Biochemist: The target is very short patch repair endonuclease, with this sequence: MDKVSSQQRSINMSKIKSKDTKPEKIVRSLLHALGYRFRLHRKTLPGTPDIILPKYKAVIFVNGCFWHGHDGCKRAAIPDTNKEFWERKISANKARDQKNIFDLEKLGYRCLVIWQCELKDKNLLIQRLLNFLTSNTI

The starting binder is a nanobody: QLQLVESGGGLVQAGGSMRLSCAASGFSDIISMGWHRQAPGKQRELVAKIVFDYQLYDDSVKGRFTISRDNTKNTVYLQMNSLKVEDTAVYYCAARSDEDEDYDDYWGQGTQVTVSS

Folding the sequences together gives this model.
Amino acid sequence: MDKVSSQQRSINMSKIKSKDTKPEKIVRSLLHALGYRFRLHRKTLPGTPDIILPKYKAVIFVNGCFWHGHDGCKRAAIPDTNKEFWERKISANKARDQKNIFDLEKLGYRCLVIWQCELKDKNLLIQRLLNFLTSNTI
Amino acid sequence: QLQLVESGGGLVQAGGSMRLSCAASGFSDIISMGWHRQAPGKQRELVAKIVFDYQLYDDSVKGRFTISRDNTKNTVYLQMNSLKVEDTAVYYCAARSDEDEDYDDYWGQGTQVTVSS
């Protein structure tokens, strides 16, 4: 008996991913539906942005609220268990995020951060995406 | 299971109006619905699309066509005013689910719109 079917092996591999998360897929699907062309996960750029729109010299990060410490968000609440470890980890992540954005801006990129919790309101999310991508023209 | 049903096509005189409708069933998470058209010998082209509440139009139909949706019925409408002979085409309803990793649209069977001069 094969302990892991071909389908099960595929599922297990996707559970290990740190990229191509469901929030990322939602944002990409919206951009595609709106008619934007983009590329994914360019490793040569600071922070390996989730979405790159070369025509607009723009990048989009799709951040999990907990992992990246979304200020004022209930999804970013630190668990009581191992609290000091998580506080240090998230603080380091936030510092790295700020450095990556700074470095990208020095390269001439505009950066947008979409938070996991913002996916609940798709119309507002679309508004943010459009404002970002069209704001450098009047 | 997944089904798009268009209605409302037919023959109309130039300058006239026509309303197309498309009802979607079996879809769980629709990102967008819209209309494309294909004239004989030409490629299918986007006419209008609604992405949640955001509306997109091809330049050739702006100001003449209006896309709208009924949120309670998963139904999209295309109100076509000031019709021109070049609007003659088969009009196809299209829908996109947010779970489609290949960004493929689902298509209806199409409805003929014929604008006579």
């Amino acid at each position: 008996m094969d302990k892991v079917s071909s389908q099960q092996r595929s599922i297990n591999m996707s559970k290990i991913k740190s990229k191509d998360t469901k929030p990322e897929k939602i944002v990409r699907s919206l951009l595609h539906a709106l008619g934007y062309r983009f590329r994914l996960h360019r490793k040569t750029l600071p922070g390996t942005p989730d979405i790159i729109l070369p025509k607009y010299k723009a990048v989009i990060f799709v951040n999990g609220c907990f992992w990246h410490g979304h200020d004022g968000c209930k999804r970013a609440a630190i668990p009581d268990t191992n609290k000091e470890f998580w506080e240090r980890k998230i603080s380091a992540n936030k510092a790295r995020d700020q450095k990556n954005i700074f470095d990208l801006e020095k390269l001439g990129y505009r950066c947008l951060v979409i938070w996991q919790c913002e996916l609940k309101d798709k119309n507002l999310l679309i508004q943010r995406l459009l404002n970002f991508l069209t704001s450098n023209t009047i | 299971q997944l089904q798009l049903v268009e209605s409302g096509g037919g023959l109309v005189q130039a300058g006239g109006s026509m309303r197309l409708s498309c009802a979607a069933s079996g879809f769980s998470d629709i990102i967008s619905m819209g209309w494309h058209r294909q004239a004989p010998g030409k490629q299918r082209e986007l006419v209008a699309k609604i992405v949640f509440d955001y509306q997109l139009y091809d330049d050739s139909v702006k100001g003449r066509f209006t896309i709208s949706r009924d949120n309670t019925k998963n139904t999209v409408y295309l109100q076509m005013n000031s019709l021109k002979v070049e609007d003659t085409a088969v009009y196809y309803c299209a829908a996109r689910s947010d779970e489609d990793e290949d960004y493929d649209d689902y298509w209806g069977q199409g409805t003929q719109v014929t604008v006579s001069s």

Numbering runs sequentially along each chain, with no antibody scheme. Where do the two meet?

Structural biologist: All the structures and outcomes here are predictions, not measurements. The site is mostly helical. In the binder's CDR2 loop, V51, F52, Y54 and L56 cover a nonpolar patch formed by target L30, A33, L34, I126 and L130. Binder K49 hydrogen-bonds to the target's A33 backbone, and binder D53 to target N123. In CDR3, R96 hydrogen-bonds to target H32, E101 forms a salt bridge with target K25, and Y103 lies against target R28, S29, H32 and F38.

Biochemist: Call the best design so far the baseline, with each mutant built on it. Is the binder improved by V51->G + E101->Y?

Structural biologist: It appears not; predicted binding worsens greatly. Glycine removes the side chain that meets target A33, L34 and I126, while tyrosine removes the charge paired with target K25. Either loss could matter, but the mutant cannot be placed reliably, so its contacts are unknown.

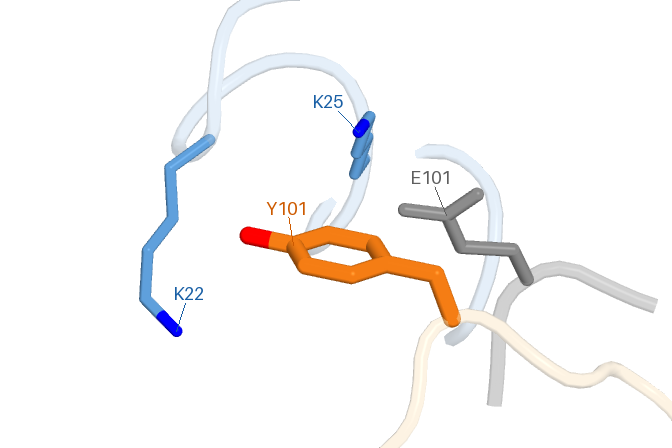
Binder E101->Y is overlaid on the baseline pose near target K22 and K25, with the old side chain gray, the new one orange and target residues blue. In every panel, a dashed line is a polar contact in that particular model; a bond that most other predictions lack is treated as absent in the text.

Biochemist: Where does V51->F + L56->K stand relative to the baseline?

Structural biologist: Far behind in predicted binding. Both original side chains touch target L34. A bulky ring may crowd that patch, and lysine brings charge to a nonpolar surface, though there is no dependable pose to check this against.

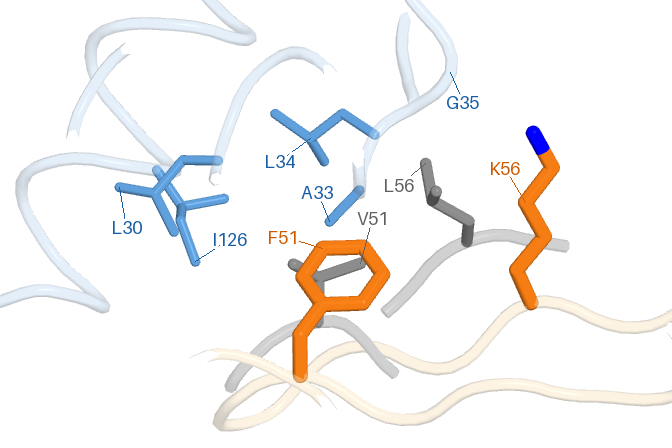
Binder V51->F + L56->K is shown with target L30, A33, L34 and I126.

Biochemist: Is V51->Y + L56->V an improvement or a regression?

Structural biologist: A large predicted regression, again with uncertain placement. Tyrosine may be too big for the valine's spot among target A33, L34 and I126, while the shorter residue at binder position 56 may not reach target L34.

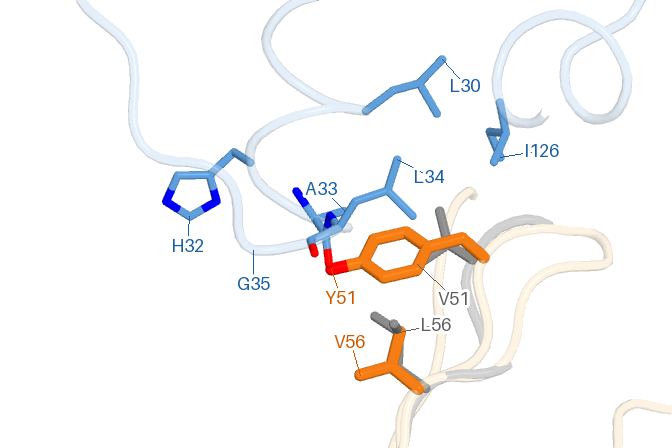
Binder V51->Y + L56->V is overlaid on the baseline pose near target A33, L34 and I126.

Biochemist: Does D98->L make a better or a worse binder?

Structural biologist: A much better one, by prediction. This CDR3 aspartate only grazes target S29. Leucine rests against target I26 and makes a backbone hydrogen bond with target K25, so a nonpolar side chain probably suits this spot better than an unpaired charge. This becomes the baseline.

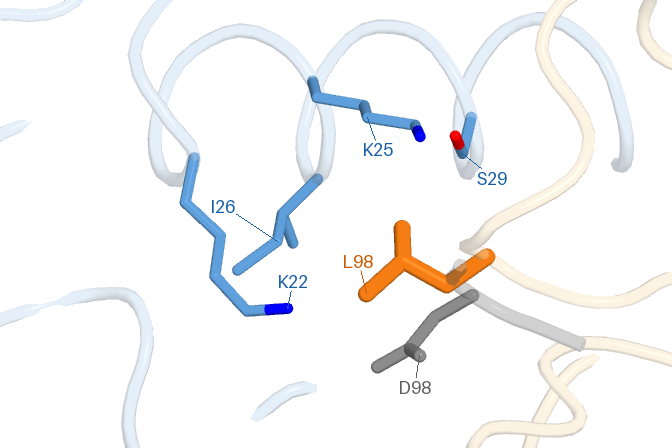
Binder D98->L is shown with target K22, K25, I26 and S29.

Biochemist: Is that binder improved by R96->V + E101->D?

Structural biologist: It appears so; predicted binding improves. Valine trades arginine's hydrogen bond to target H32 for packing against target H32 and A33. Binder position 101 trades its salt bridge with target K25 for a backbone hydrogen bond, while binder E99 loses its own backbone bond to that lysine. Binder D105 gains a hydrogen bond to target H32, and binder V51 gains contact with target I126. Neither mutation can be credited alone, and both carry forward.

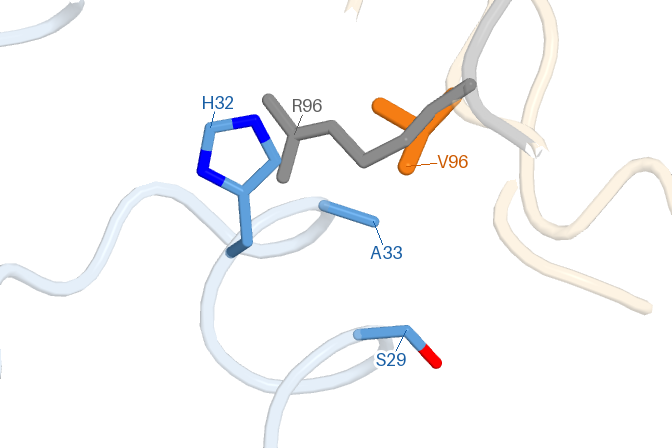
Binder R96->V is shown near target S29, H32 and A33, with the earlier binder overlaid on the new pose.

Biochemist: Where does I31->V + D102->E stand?

Structural biologist: Ahead of the baseline in the predictions, so both are kept. In CDR1, valine retains isoleucine's contact with target S29 and adds target L30. Binder D102 has no lasting contact, whereas the longer glutamate lies along target K25 and forms a salt bridge with it. This comparison alone cannot separate their effects.

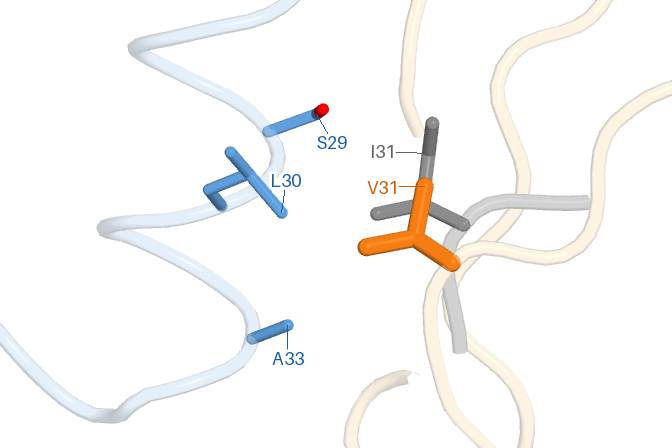
Binder I31->V is shown with target S29, L30 and A33.

Biochemist: Is K49->V + D53->L an improvement or a regression?

Structural biologist: A severe predicted regression, with no trustworthy pose. The original residues hydrogen-bond to the target's A33 backbone and N123. Nonpolar side chains cannot make such bonds, which may leave CDR2 poorly anchored.

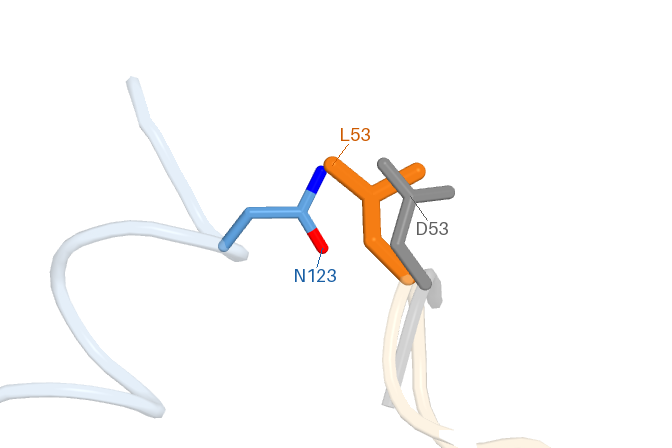
Binder D53->L is overlaid on the baseline pose beside target N123.

Biochemist: Does F52->W + Y103->Q make a better or a worse binder?

Structural biologist: A far worse one, as modelled. Tryptophan keeps phenylalanine's contacts with target L30, K122 and I126 and adds target I26 and L125, and binder L98 also settles against target I26. But binder V51 loses target I126, and binder D53 loses its hydrogen bonds to target N123, so the larger ring may displace its neighbors. Glutamine also gives up tyrosine's hold on target R28, S29 and H32. Either mutation could be responsible.

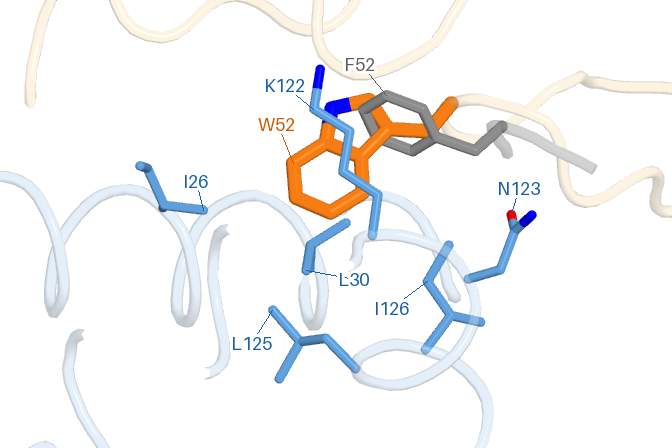
Binder F52->W is shown with target I26, L30, K122, L125 and I126.

Biochemist: Is the binder improved by S32->A + Y54->R?

Structural biologist: It appears not; predicted binding falls sharply. Serine and alanine both just brush target A33. Tyrosine covers target L34, I126 and L130, but arginine keeps only the last, suggesting that a flexible, charged chain fits this patch poorly. The binder's salt bridges to target K22 and K25 also disappear, and the blame cannot be assigned to one mutation.

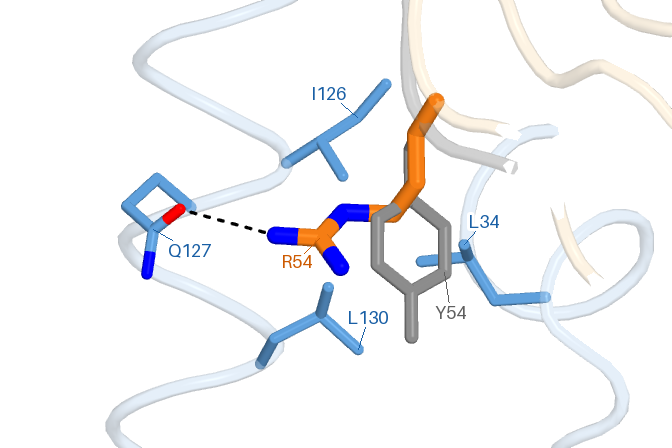
Binder Y54->R is shown with target L34, I126, Q127 and L130.

Biochemist: Where does L56->D + E102->Q stand?

Structural biologist: About level in predicted binding, so the baseline stays. Aspartate drops what is now only a faint contact with target L34. Glutamine loses the salt bridge and merely skims target K25, while binder K49 gains a hydrogen bond to the target's L34 backbone. The lost contacts seem dispensable, or else are offset.

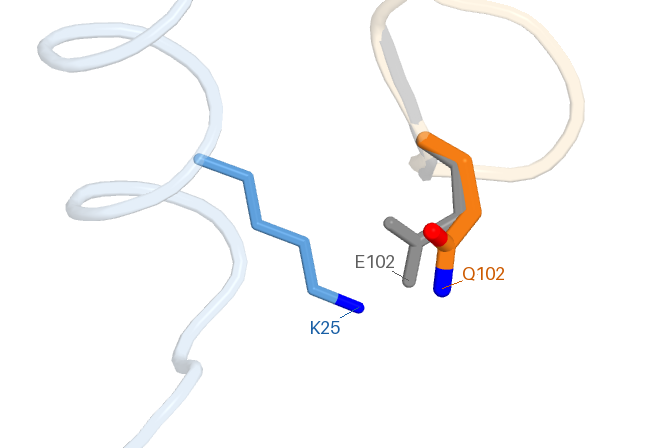
Binder E102->Q is shown beside target K25.

Biochemist: Is F52->Y an improvement or a regression?

Structural biologist: Neither; it is predicted to perform on par and is not kept. Both rings sit against target L30, K122 and I126, so the hydroxyl seems tolerated without adding anything.

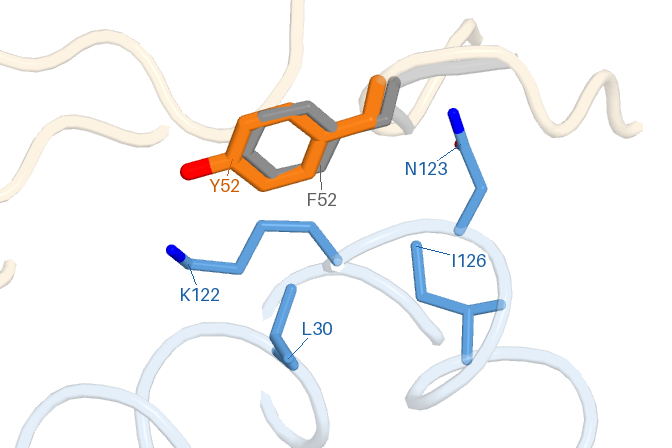
Binder F52->Y is shown with target L30, K122, N123 and I126.

Biochemist: Does D105->Q make a better or a worse binder?

Structural biologist: A much worse one, by prediction. Aspartate touches and hydrogen-bonds to target H32, whereas glutamine finds no stable partner. The binder shifts: its V31 loses target L30, and its V96 loses target H32 and A33, although its D101 gains a salt bridge to target K25. The short carboxylate probably helps hold the binder in register.

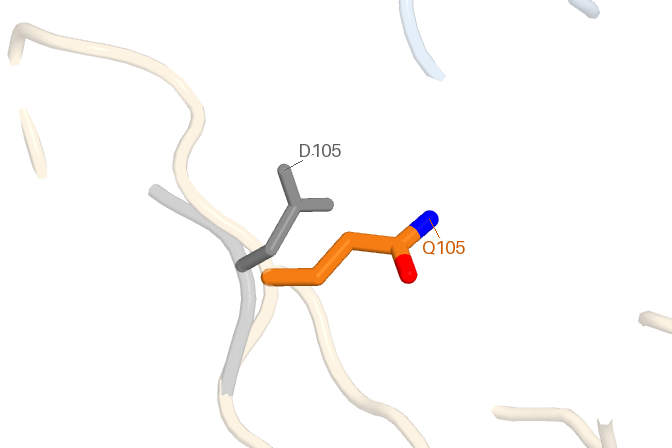
Binder D105->Q is shown with the earlier binder overlaid on the new pose and no target residue near enough to draw.

Biochemist: Is the binder improved by V51->A + L98->I?

Structural biologist: It appears not; computed binding is far worse. Alanine only grazes target N123 and I126, where valine nestles against target A33, L34 and I126. Isoleucine actually meets target K25 and I26 more closely than leucine does in this baseline. However, binder V96 loses target A33, and binder D101 loses its links to target K22 and K25. An underfilled patch is plausible, but the branched isoleucine could also disturb CDR3.

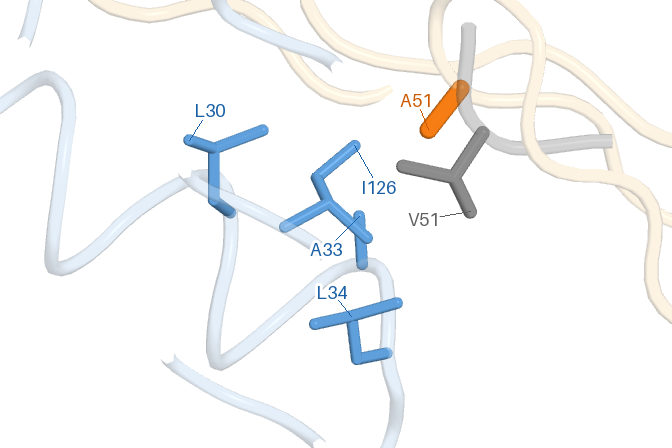
Binder V51->A is shown with target L30, A33, L34 and I126.

Biochemist: Where does E102->D stand?

Structural biologist: Roughly level in the predictions, so the baseline holds. The shorter side chain loses the salt bridge and hardly reaches target K25, the pose moves, and binder L98 gains contact with target I26. Since this undoes D102->E at no clear cost, I31->V probably accounts for that pair's earlier gain.

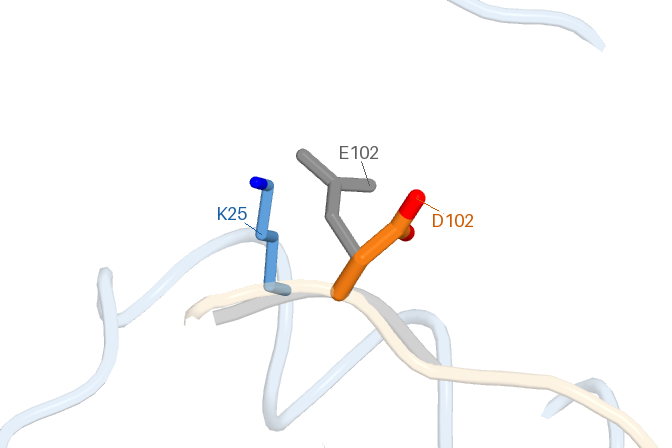
Binder E102->D is shown near target K25, with the earlier binder overlaid on the new pose.

Biochemist: Is V31->Y + D105->H an improvement or a regression?

Structural biologist: A large predicted regression, and the mutant's placement is unresolved. Tyrosine may overfill valine's place beside target S29 and L30, while histidine removes the carboxylate that bonds to target H32.

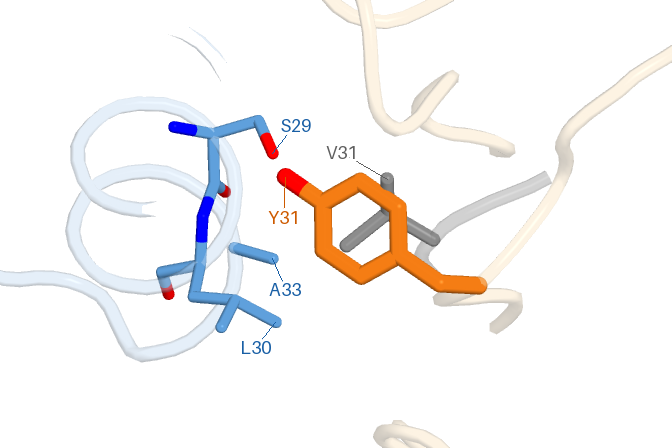
Binder V31->Y is overlaid on the baseline pose near target S29, L30 and A33.

Biochemist: Does F52->D + V96->T make a better or a worse binder?

Structural biologist: A far worse one, as modelled. Aspartate keeps contact with target K122 but leaves target L30 and I126, and neighboring binder D53 lets go of target N123. Threonine retains target A33 but loses target H32. Both mutations make nonpolar positions polar, so both may contribute.

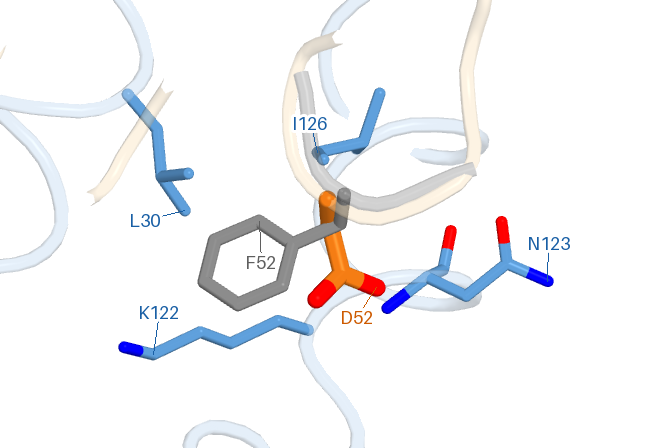
Binder F52->D is shown with target L30, K122, N123 and I126.

Biochemist: Is the binder improved by S32->G?

Structural biologist: It appears not; predicted binding worsens. Losing serine's light touch on target A33 hardly explains that. Farther away, binder D101 and E102 lose their existing bonds to target K22 and K25, while binder L98, D101 and Y103 form new interactions with target I26, K25 and R28, respectively. Glycine may loosen CDR1 and let CDR3 rearrange.

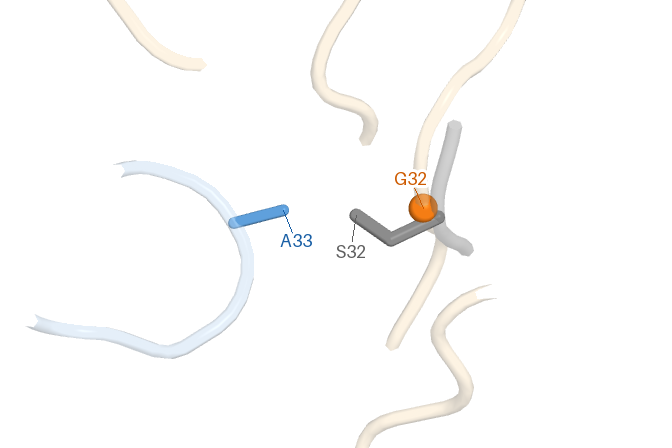
Binder S32->G is shown beside target A33.

Biochemist: Where does Y103->D stand?

Structural biologist: Behind the baseline in predicted binding. Tyrosine spans target R28, S29 and H32, whereas aspartate makes no persistent contact. The binder shifts, and its D101 and E102 lose their bonds to target K22 and K25, though its D100 gains a backbone bond to the latter. The ring probably steadies CDR3 against the helix.

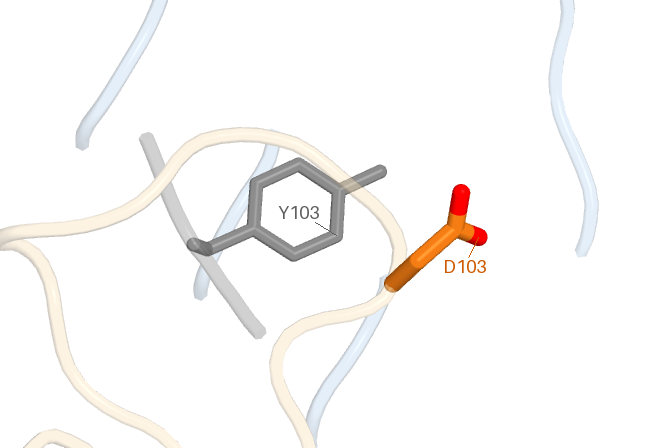
Binder Y103->D is shown with the earlier binder overlaid on the new pose and no target residue near enough to draw.

Biochemist: Which design comes out best overall?

Structural biologist: The one carrying I31->V + R96->V + D98->L + E101->D + D102->E. It is predicted to bind far better than the start, with a confidently modelled interface. Its sequence is: QLQLVESGGGLVQAGGSMRLSCAASGFSDIVSMGWHRQAPGKQRELVAKIVFDYQLYDDSVKGRFTISRDNTKNTVYLQMNSLKVEDTAVYYCAAVSLEDDEYDDYWGQGTQVTVSS

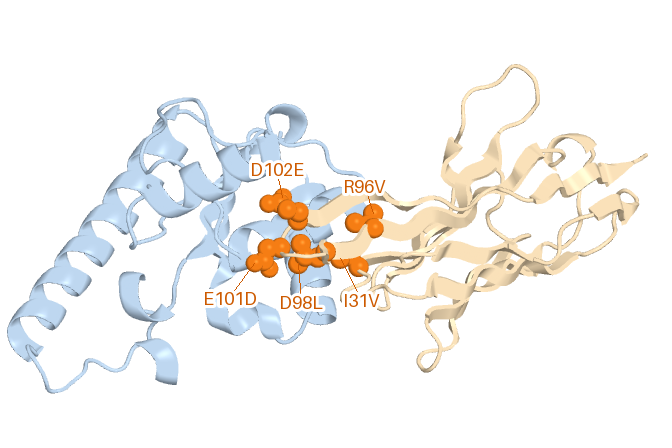
The final complex has the target in pale blue, the binder in pale orange and side chains that differ from the start as orange spheres.

Biochemist: So what does this target want from a binder?

Structural biologist: The predictions favor closely fitted cover for the target's nonpolar patch: valine at binder position 51, phenylalanine or tyrosine at 52 and tyrosine at 54, flanked by hydrogen bonds from binder K49 and D53. Along the target helix bearing S29 and H32, they favor compact valines at binder positions 31 and 96, tyrosine at 103 and especially aspartate at 105. Leucine is strongly preferred to aspartate at binder position 98, despite its light final contact. The salt bridge from binder E102 and the contact from binder L56 look optional.

The predictions argue against replacing binder D105, removing the ring at binder position 103 or putting glycine at 32. They also discourage shrinking or enlarging binder V51, enlarging binder V31, putting tryptophan at binder position 52, charging 52 or 54, and making 49 and 53 nonpolar, although those warnings rest on paired mutations.